# Designing a nanobody against the bacterial phosphocarrier HPr

The target is a bacterial phosphocarrier protein of the HPr family.

Target sequence: MLKQSIEIINKLGLHARASNKFTQTASQFKSEVWVTKNGSRVNGKSIMGLMMLAAAKGTVIELETDGADEAEAMRALTDLINGYFGEGE

Starting nanobody (VHH), numbered sequentially along the chain: QVQLVESGGGLVQPGGSLRLSCAASGFTLDILGMTWVRQAPGKGPEWIATIAEDGDTFYADSTKGRFTISRDNAKNTLYLQMTSLKPEDTALYYCARFTRSPSGDKAKEYRGPGTQVTVSS

Co-folded model of the target and the binder:
């Protein structure tokens, strides 16, 4: 199991598009993916859960990946976040 | 006041097609992401499709290739075109949007009452 804190840096945060991009990426991996914001822990493969977090730009979340491909999952998700969910800002 | 009203459900045979509508008032669809969710009796809600603010579309694996989400901004209406319907698609379908609360703690979910889709021989 891996844990990593990361800041949401895209302008709109975990809005509808970003949340869908996150779950699509997370679902490529066999590992469990969990996202925690302010003590609220949701399944990172659940679009409904991610949208309910409402993580705005500047929010620090905790990523957890647990499974055979957990390192690859963590890297893919952190790259996605640090790449602004592909939004250019 | 935000309102969402779904329509277009009904009884359809397996393999059939149906187009659901979601009329929105109190906000405009082109500035928010919109989502279709279904709930079968005795089961939790299942996400079906999302159309993002910029028009990108996303689909659940269970309905990918059979369902198409779209919107008509002039009519302020969201659509779900369903084809190749199966008995397991039987559910209450509703549209929803999520907004950040003023406090930023949680999203607020706005949904309609739903429209029933029944797929049966």
């Amino acid at each position: 199991m891996l844990k990593q804190s990361i800041e949401i840096i895209n302008k709109l945060g975990l809005h509808a598009r970003a949340s869908n991009k996150f779950t699509q990426t997370a679902s490529q991996f066999k590992s469990e993916v969990w996202v925690t914001k302010n003590g609220s822990r949701v399944n990172g493969k659940s679009i409904m859960g991610l949208m309910m977090l409402a993580a705005a730009k500047g929010t620090v979340i905790e990523l957890e990946t647990d499974g055979a491909d957990e390192a690859e999952a963590m890297r893919a998700l952190t790259d996605l976040i640090n790449g602004y969910f592909g939004e250019g800002e | 006041q935000v309102q969402l009203v779904e329509s277009g459900g009904g009884l359809v045979q397996p393999g059939g097609s149906l187009r659901l509508s979601c009329a929105a008032s109190g906000f405009t669809l082109d500035i928010l992401g919109m989502t279709w969710v279904r709930q079968a009796p005795g089961k939790g809600p299942e996400w079906i499709a999302t159309i993002a603010e910029d028009g990108d579309t996303f689909y659940a694996d269970s309905t990918k290739g059979r369902f198409t989400i779209s919107r008509d901004n002039a009519k302020n209406t969201l659509y779900l075109q369903m084809t190749s319907l199966k008995p397991e698609d039987t559910a209450l379908y509703y549209c929803a949007r999520f907004t950040r609360s003023p406090s930023g703690d949680k999203a607020k979910e706005y949904r309609g009452p739903g429209t029933q889709v029944t797929v049966s021989s």

All structures and binding outcomes here are computed predictions rather than measurements.

## CDR2 and CDR3 against the target's helices

Is the T50Y variant predicted to be worse at binding the target than the starting design? Yes, it is worse. In the binder's CDR2, T50 only grazes target A16 and N20. With tyrosine there, the nanobody has no reliable predicted placement on the target. The large ring may need more room than this site offers, and the starting design remains the current lead.

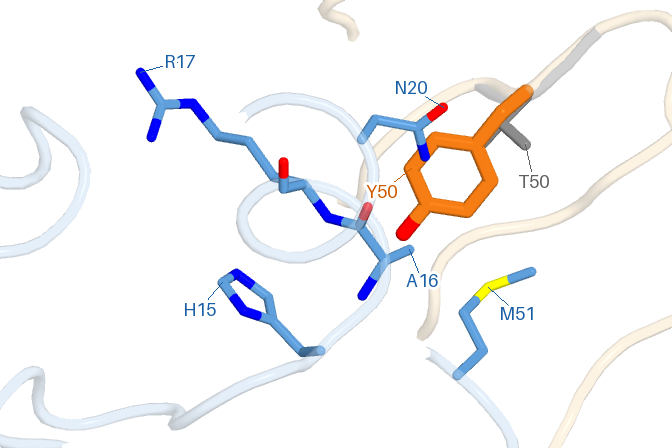
T50Y is overlaid on the earlier design's pose, with the old side chain gray, the new one orange, and target H15, A16, R17, N20 and M51 blue. These views use one predicted model apiece and draw its polar contacts as dashes; the text follows the consensus of the predictions, so the two can differ.

Does A107D strengthen the predicted binding? No, binding gets weaker. In CDR3, A107 rests against target M52, and their backbones share a hydrogen bond. The variant's binding position is uncertain. A plausible cost is that aspartate brings a charge, which prefers water, up against a nonpolar methionine.

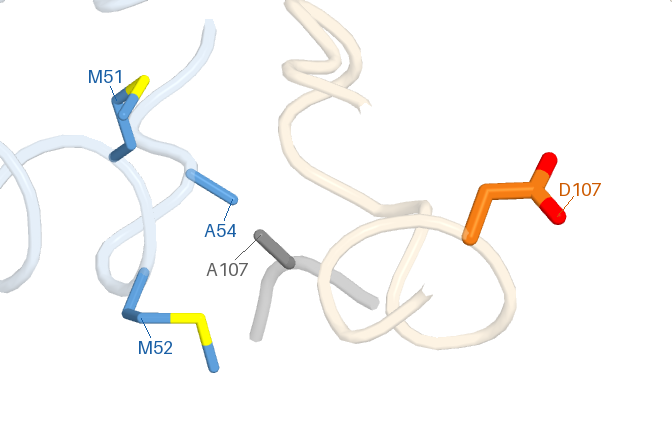
A107D is laid onto the earlier pose beside target M51, M52 and A54.

Tighter or looser binding after A107L? Looser, by the prediction. Leucine is nonpolar like alanine, yet no dependable complex emerges to show that the contacts with target M52 survive. Hydrophobic character alone seems insufficient, and the extra bulk may be awkward in these surroundings.

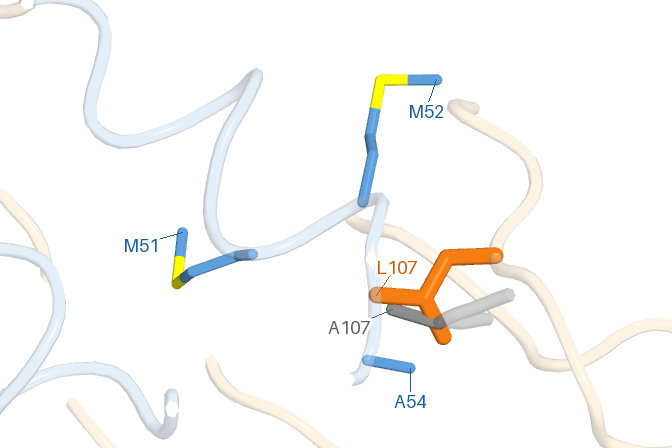
A107L is shown with target M51, M52 and A54.

Would E53L/R100A/K106D be worth keeping? No, predicted binding declines, and the bound arrangement becomes unclear. In the current lead, binder R100 in CDR3 hydrogen-bonds to the backbone of target L12, A54 and A55 and lies against target A54 and A56. Binder E53 in CDR2 and K106 in CDR3 make only glancing contacts. Alanine cannot replace the arginine's hydrogen bonds, which makes R100A a reasonable suspect, though the three effects cannot be separated.

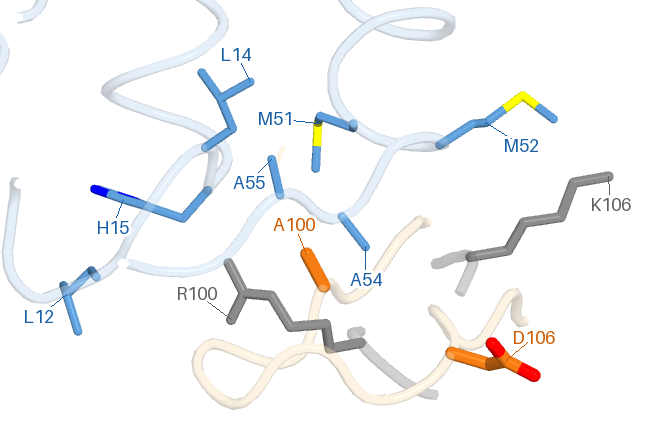
R100A and K106D appear among target L12, H15, M52, A54 and A55.

Is it correct to say that F58Y/F98M/R100E outperforms the current lead? No, it is predicted to underperform, with no clear docking position. Binder F58 in CDR2 lies against target R17, N20 and Q24, while F98 in CDR3 covers target M51 and M52. The substitutions add a hydroxyl to one ring, remove the other ring and reverse the charge at binder position 100. Glutamate cannot donate hydrogen bonds to backbone oxygens as arginine does, but any of the three changes could contribute.

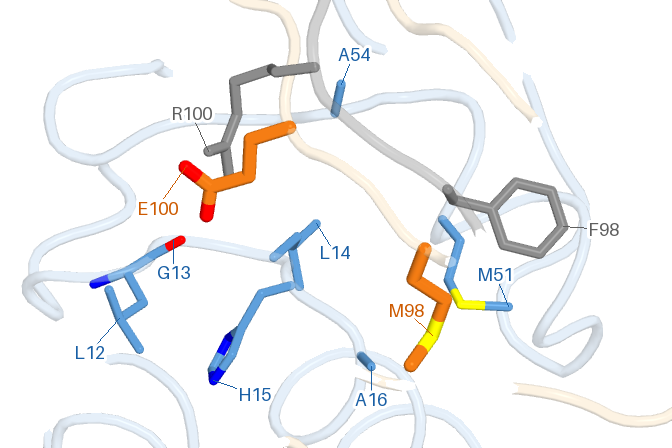
R100E and F98M are overlaid on the earlier pose near target L12, H15, A16, M51 and A54.

## In and around the methionine patch

Is the T50I/F98Y/S101D variant worse at binding than the current lead? No, it is predicted to be better, and all three substitutions are carried forward. Where threonine only brushed the target, binder I50 now nestles against target I47 and M48. Binder Y98 keeps the ring's contacts with target M51 and M52 and adds M48. Position 101 in CDR3 has no lasting contact before or after.

Elsewhere, L32 in CDR1 gains contacts with target H15 and M51 and a backbone hydrogen bond with A16, while framework V37 loses touch with target M48. Fuller coverage of the nonpolar surface probably helps, although no single substitution can take the credit.

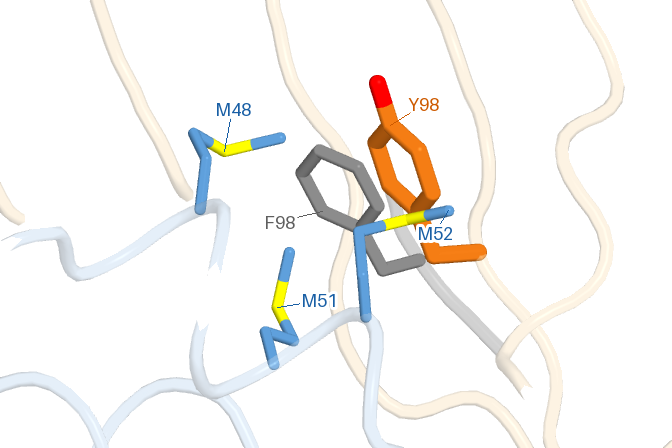
F98Y is shown with target M48, M51 and M52.

Does A107Y strengthen binding in this new lead? No, predicted binding gets much weaker. Binder A107 still has its side-chain contact and backbone hydrogen bond with target M52, whereas the tyrosine variant cannot be placed reliably. With the neighboring binder residues as they are, a large ring may disturb this close approach of two backbones.

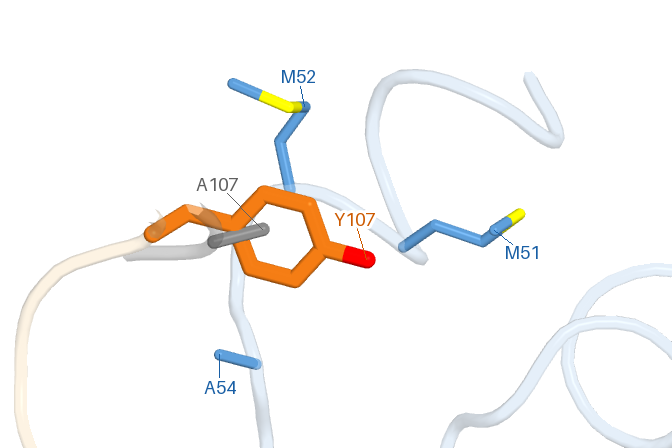
A107Y appears beside target M51, M52 and A54.

Tighter or looser binding after L32Y/I50L/D54P? Much looser in the prediction, with no trustworthy bound structure. Three contact sites change together: binder L32 touches target H15, M51 and A54 and bonds to the A16 backbone, binder I50 meets target I47 and M48, and D54 in CDR2 forms a salt bridge with target R17. Tyrosine adds bulk, leucine moves a branch point, and proline removes a charge while restricting the backbone. Which matters most is unresolved.

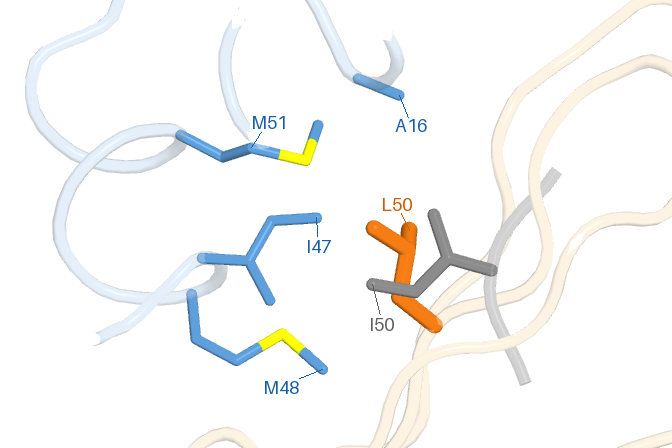
I50L is shown with target A16, I47, M48 and M51.

If G33A were adopted, would it be worth keeping? No, modelled binding declines. In CDR1, G33 lightly touches target A16 and M51, and alanine keeps only the M51 contact. Its neighbor L32 loses its contacts with target H15 and M51 and its backbone bond with A16. Glycine's small size or backbone freedom may be what lets this loop settle against the target.

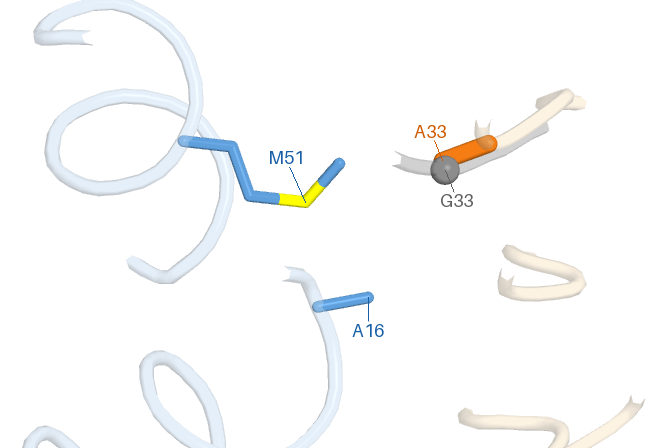
G33A appears with target A16 and M51.

Is it correct to say that Y98F/A107Y/E109L outperforms the current lead? No, predicted performance is on par, and the lead is unchanged. Binder F98 touches the same three methionines as Y98. Binder Y107 keeps both interactions with target M52 and adds A54, while L109 in CDR3 reaches target M52 where glutamate had no steady partner. Binder D105 also gains a salt bridge with target K37.

Against these gains, binder L32 loses its hold on target H15, A16 and M51, so the changes may cancel. Tyrosine can evidently be accommodated at 107 in this combination, which suggests that its fit depends on the rest of CDR3.

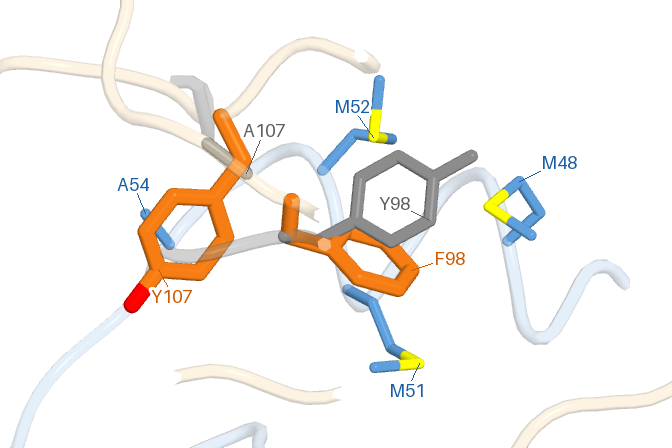
Y98F and A107Y are shown with target M48, M51, M52 and A54.

## The CDR3 loop and the nonpolar center

Is the G104S variant worse at binding than the current lead? No, it is computed to be better, and S104 is carried forward. The backbone of binder G104 hydrogen-bonds to target K37, whereas serine has no persistent target contact. The contacts therefore do not explain the gain. Serine might favor a useful CDR3 shape by limiting flexibility, but that is conjecture.

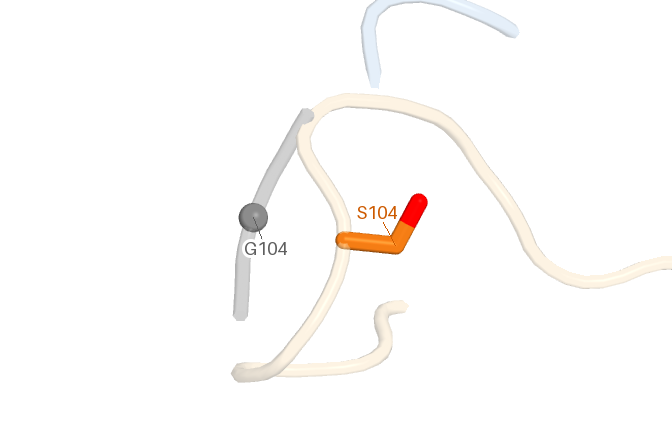
G104S is shown with no target residue close enough to be drawn.

Does I50M strengthen binding? No, predicted binding gets far weaker. Binder I50 sits against target I47 and M48; methionine keeps I47 but trades M48 for A16 and M51. Touching more residues need not mean fitting better. The compact, branched isoleucine may suit this space better than a long, flexible chain.

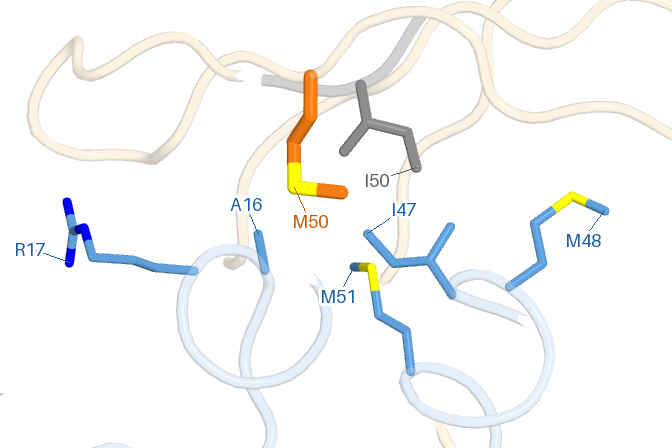
I50M appears among target A16, R17, I47, M48 and M51.

Tighter or looser binding after A107Y, now with S104 in place? Far looser, according to the prediction. The alanine's close contact and backbone bond with target M52 give way to an uncertain complex. Serine at binder position 104 apparently does not accommodate the ring as the Y98F/E109L background does.

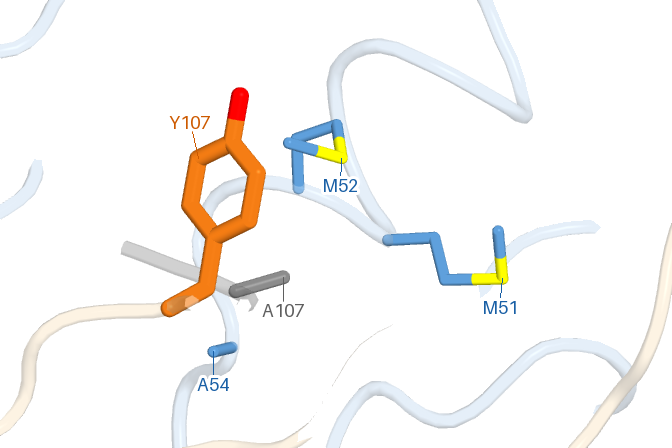
A107Y is overlaid on the earlier pose beside target M51, M52 and A54.

Would A52L/Y98I/K106D be worth keeping? No, predicted binding declines sharply, and no convincing placement emerges. Binder A52 in CDR2 skims target A16 and R17, binder Y98 spans target M48, M51 and M52, and binder K106 brushes target S40, M52, L53 and A54. Losing the broad ring could be costly, since aromatic faces pair well with methionine. Added bulk at 52 or the reversed charge at 106 could also be responsible.

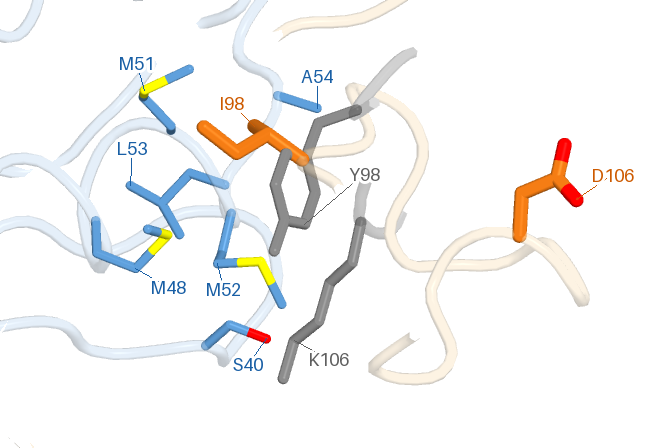
Y98I and K106D are shown with target S40, M48, M51, M52, L53 and A54.

Is it correct to say that E109L alone outperforms the current lead? No, it is predicted to underperform by a wide margin. Binder E109 has no steady target contact, and leucine only just reaches target M52. Meanwhile, binder R100 loses its hydrogen bonds to target L12 and A55, and binder L32 loses contact with target M51. A residue outside the contact surface may thus help position those within it.

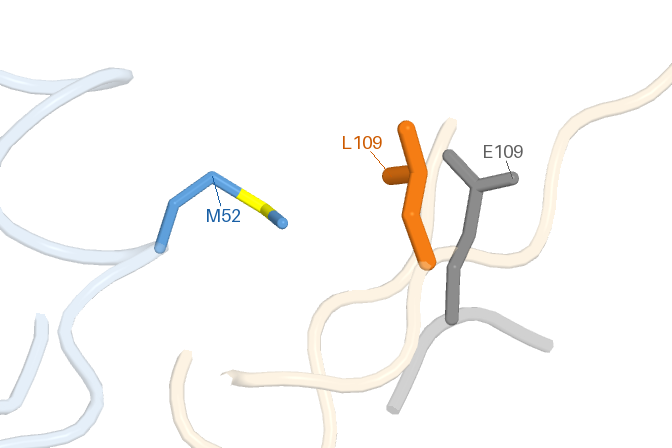
E109L appears with target M52.

## The polar edges of the interface

Is the I50E/D54Y/R100Y variant worse at binding than the current lead? Yes, it is predicted to be far worse, and its position on the target is unresolved. Glutamate puts a charge where binder I50 meets nonpolar target I47 and M48. The tyrosines replace binder D54, the salt-bridge partner of target R17, and binder R100, which bonds to the backbone of target L12, A54 and A55. Each change is a plausible liability, but their shares are unknown.

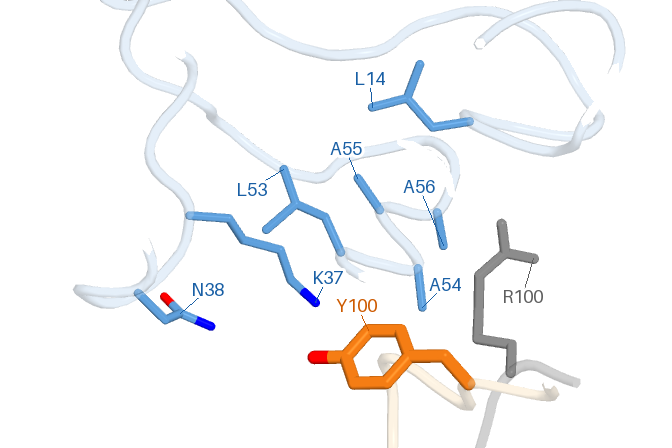
R100Y is laid onto the earlier pose near target L14, K37, N38, A54, A55 and A56.

Does D54E strengthen binding? Yes, it greatly strengthens predicted binding and joins the current lead. Binder D54 forms a salt bridge with target R17. Glutamate, longer by one methylene, instead lies against R17 and hydrogen-bonds to target H15. The extra reach probably allows a better polar fit, enough to outweigh the lost salt bridge and the nearby negative charge of target E87.

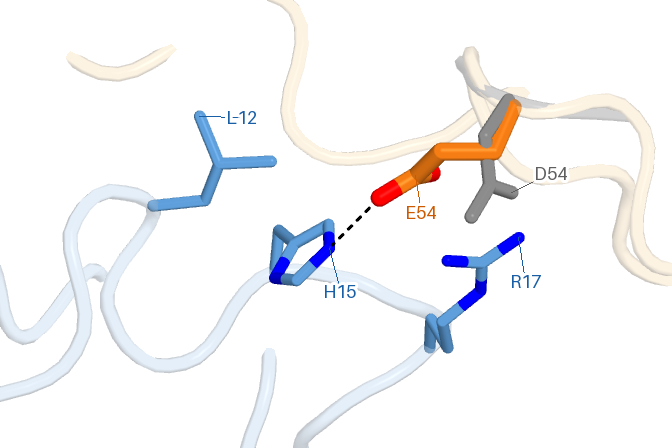
D54E is shown with target L12, H15 and R17.

## The whole interface

The best design overall carries T50I/D54E/F98Y/S101D/G104S and is predicted to bind far better than the starting nanobody.

Its sequence: QVQLVESGGGLVQPGGSLRLSCAASGFTLDILGMTWVRQAPGKGPEWIAIIAEEGDTFYADSTKGRFTISRDNAKNTLYLQMTSLKPEDTALYYCARYTRDPSSDKAKEYRGPGTQVTVSS

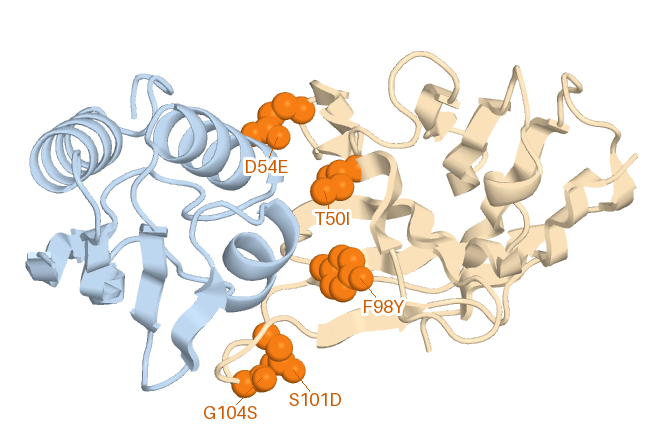
The final complex shows the target in pale blue and the binder in pale orange, with side chains that differ from the start as orange spheres.

At the center, the predictions favor well-fitted nonpolar side chains over target I47, M48, M51 and M52. Binder W47 and I50 cover the first two, and Y98 spans the methionines. Isoleucine is strongly preferred to methionine at 50, while either tyrosine or phenylalanine can make the contacts at 98. Binder L32 and F58 extend this surface toward target H15, A16 and N20.

At the edges, they favor polar side chains with suitable reach: binder E54 for target H15, binder D56 for a salt bridge with target R17, and binder D105 for target K37 and N38. Binder R100 supplies hydrogen bonds to the backbone of target L12, A54 and A55. Every variant replacing it fares worse, although always alongside other substitutions.

In the binder's loops, the predictions favor glycine at 33, serine at 104 and alanine at 107, where the backbone pairs with target M52. They argue against tyrosine at 50, and against enlarging A107 or introducing E109L in isolation. Above all, they caution against adding a local contact at the expense of those that binder L32 and R100 already make.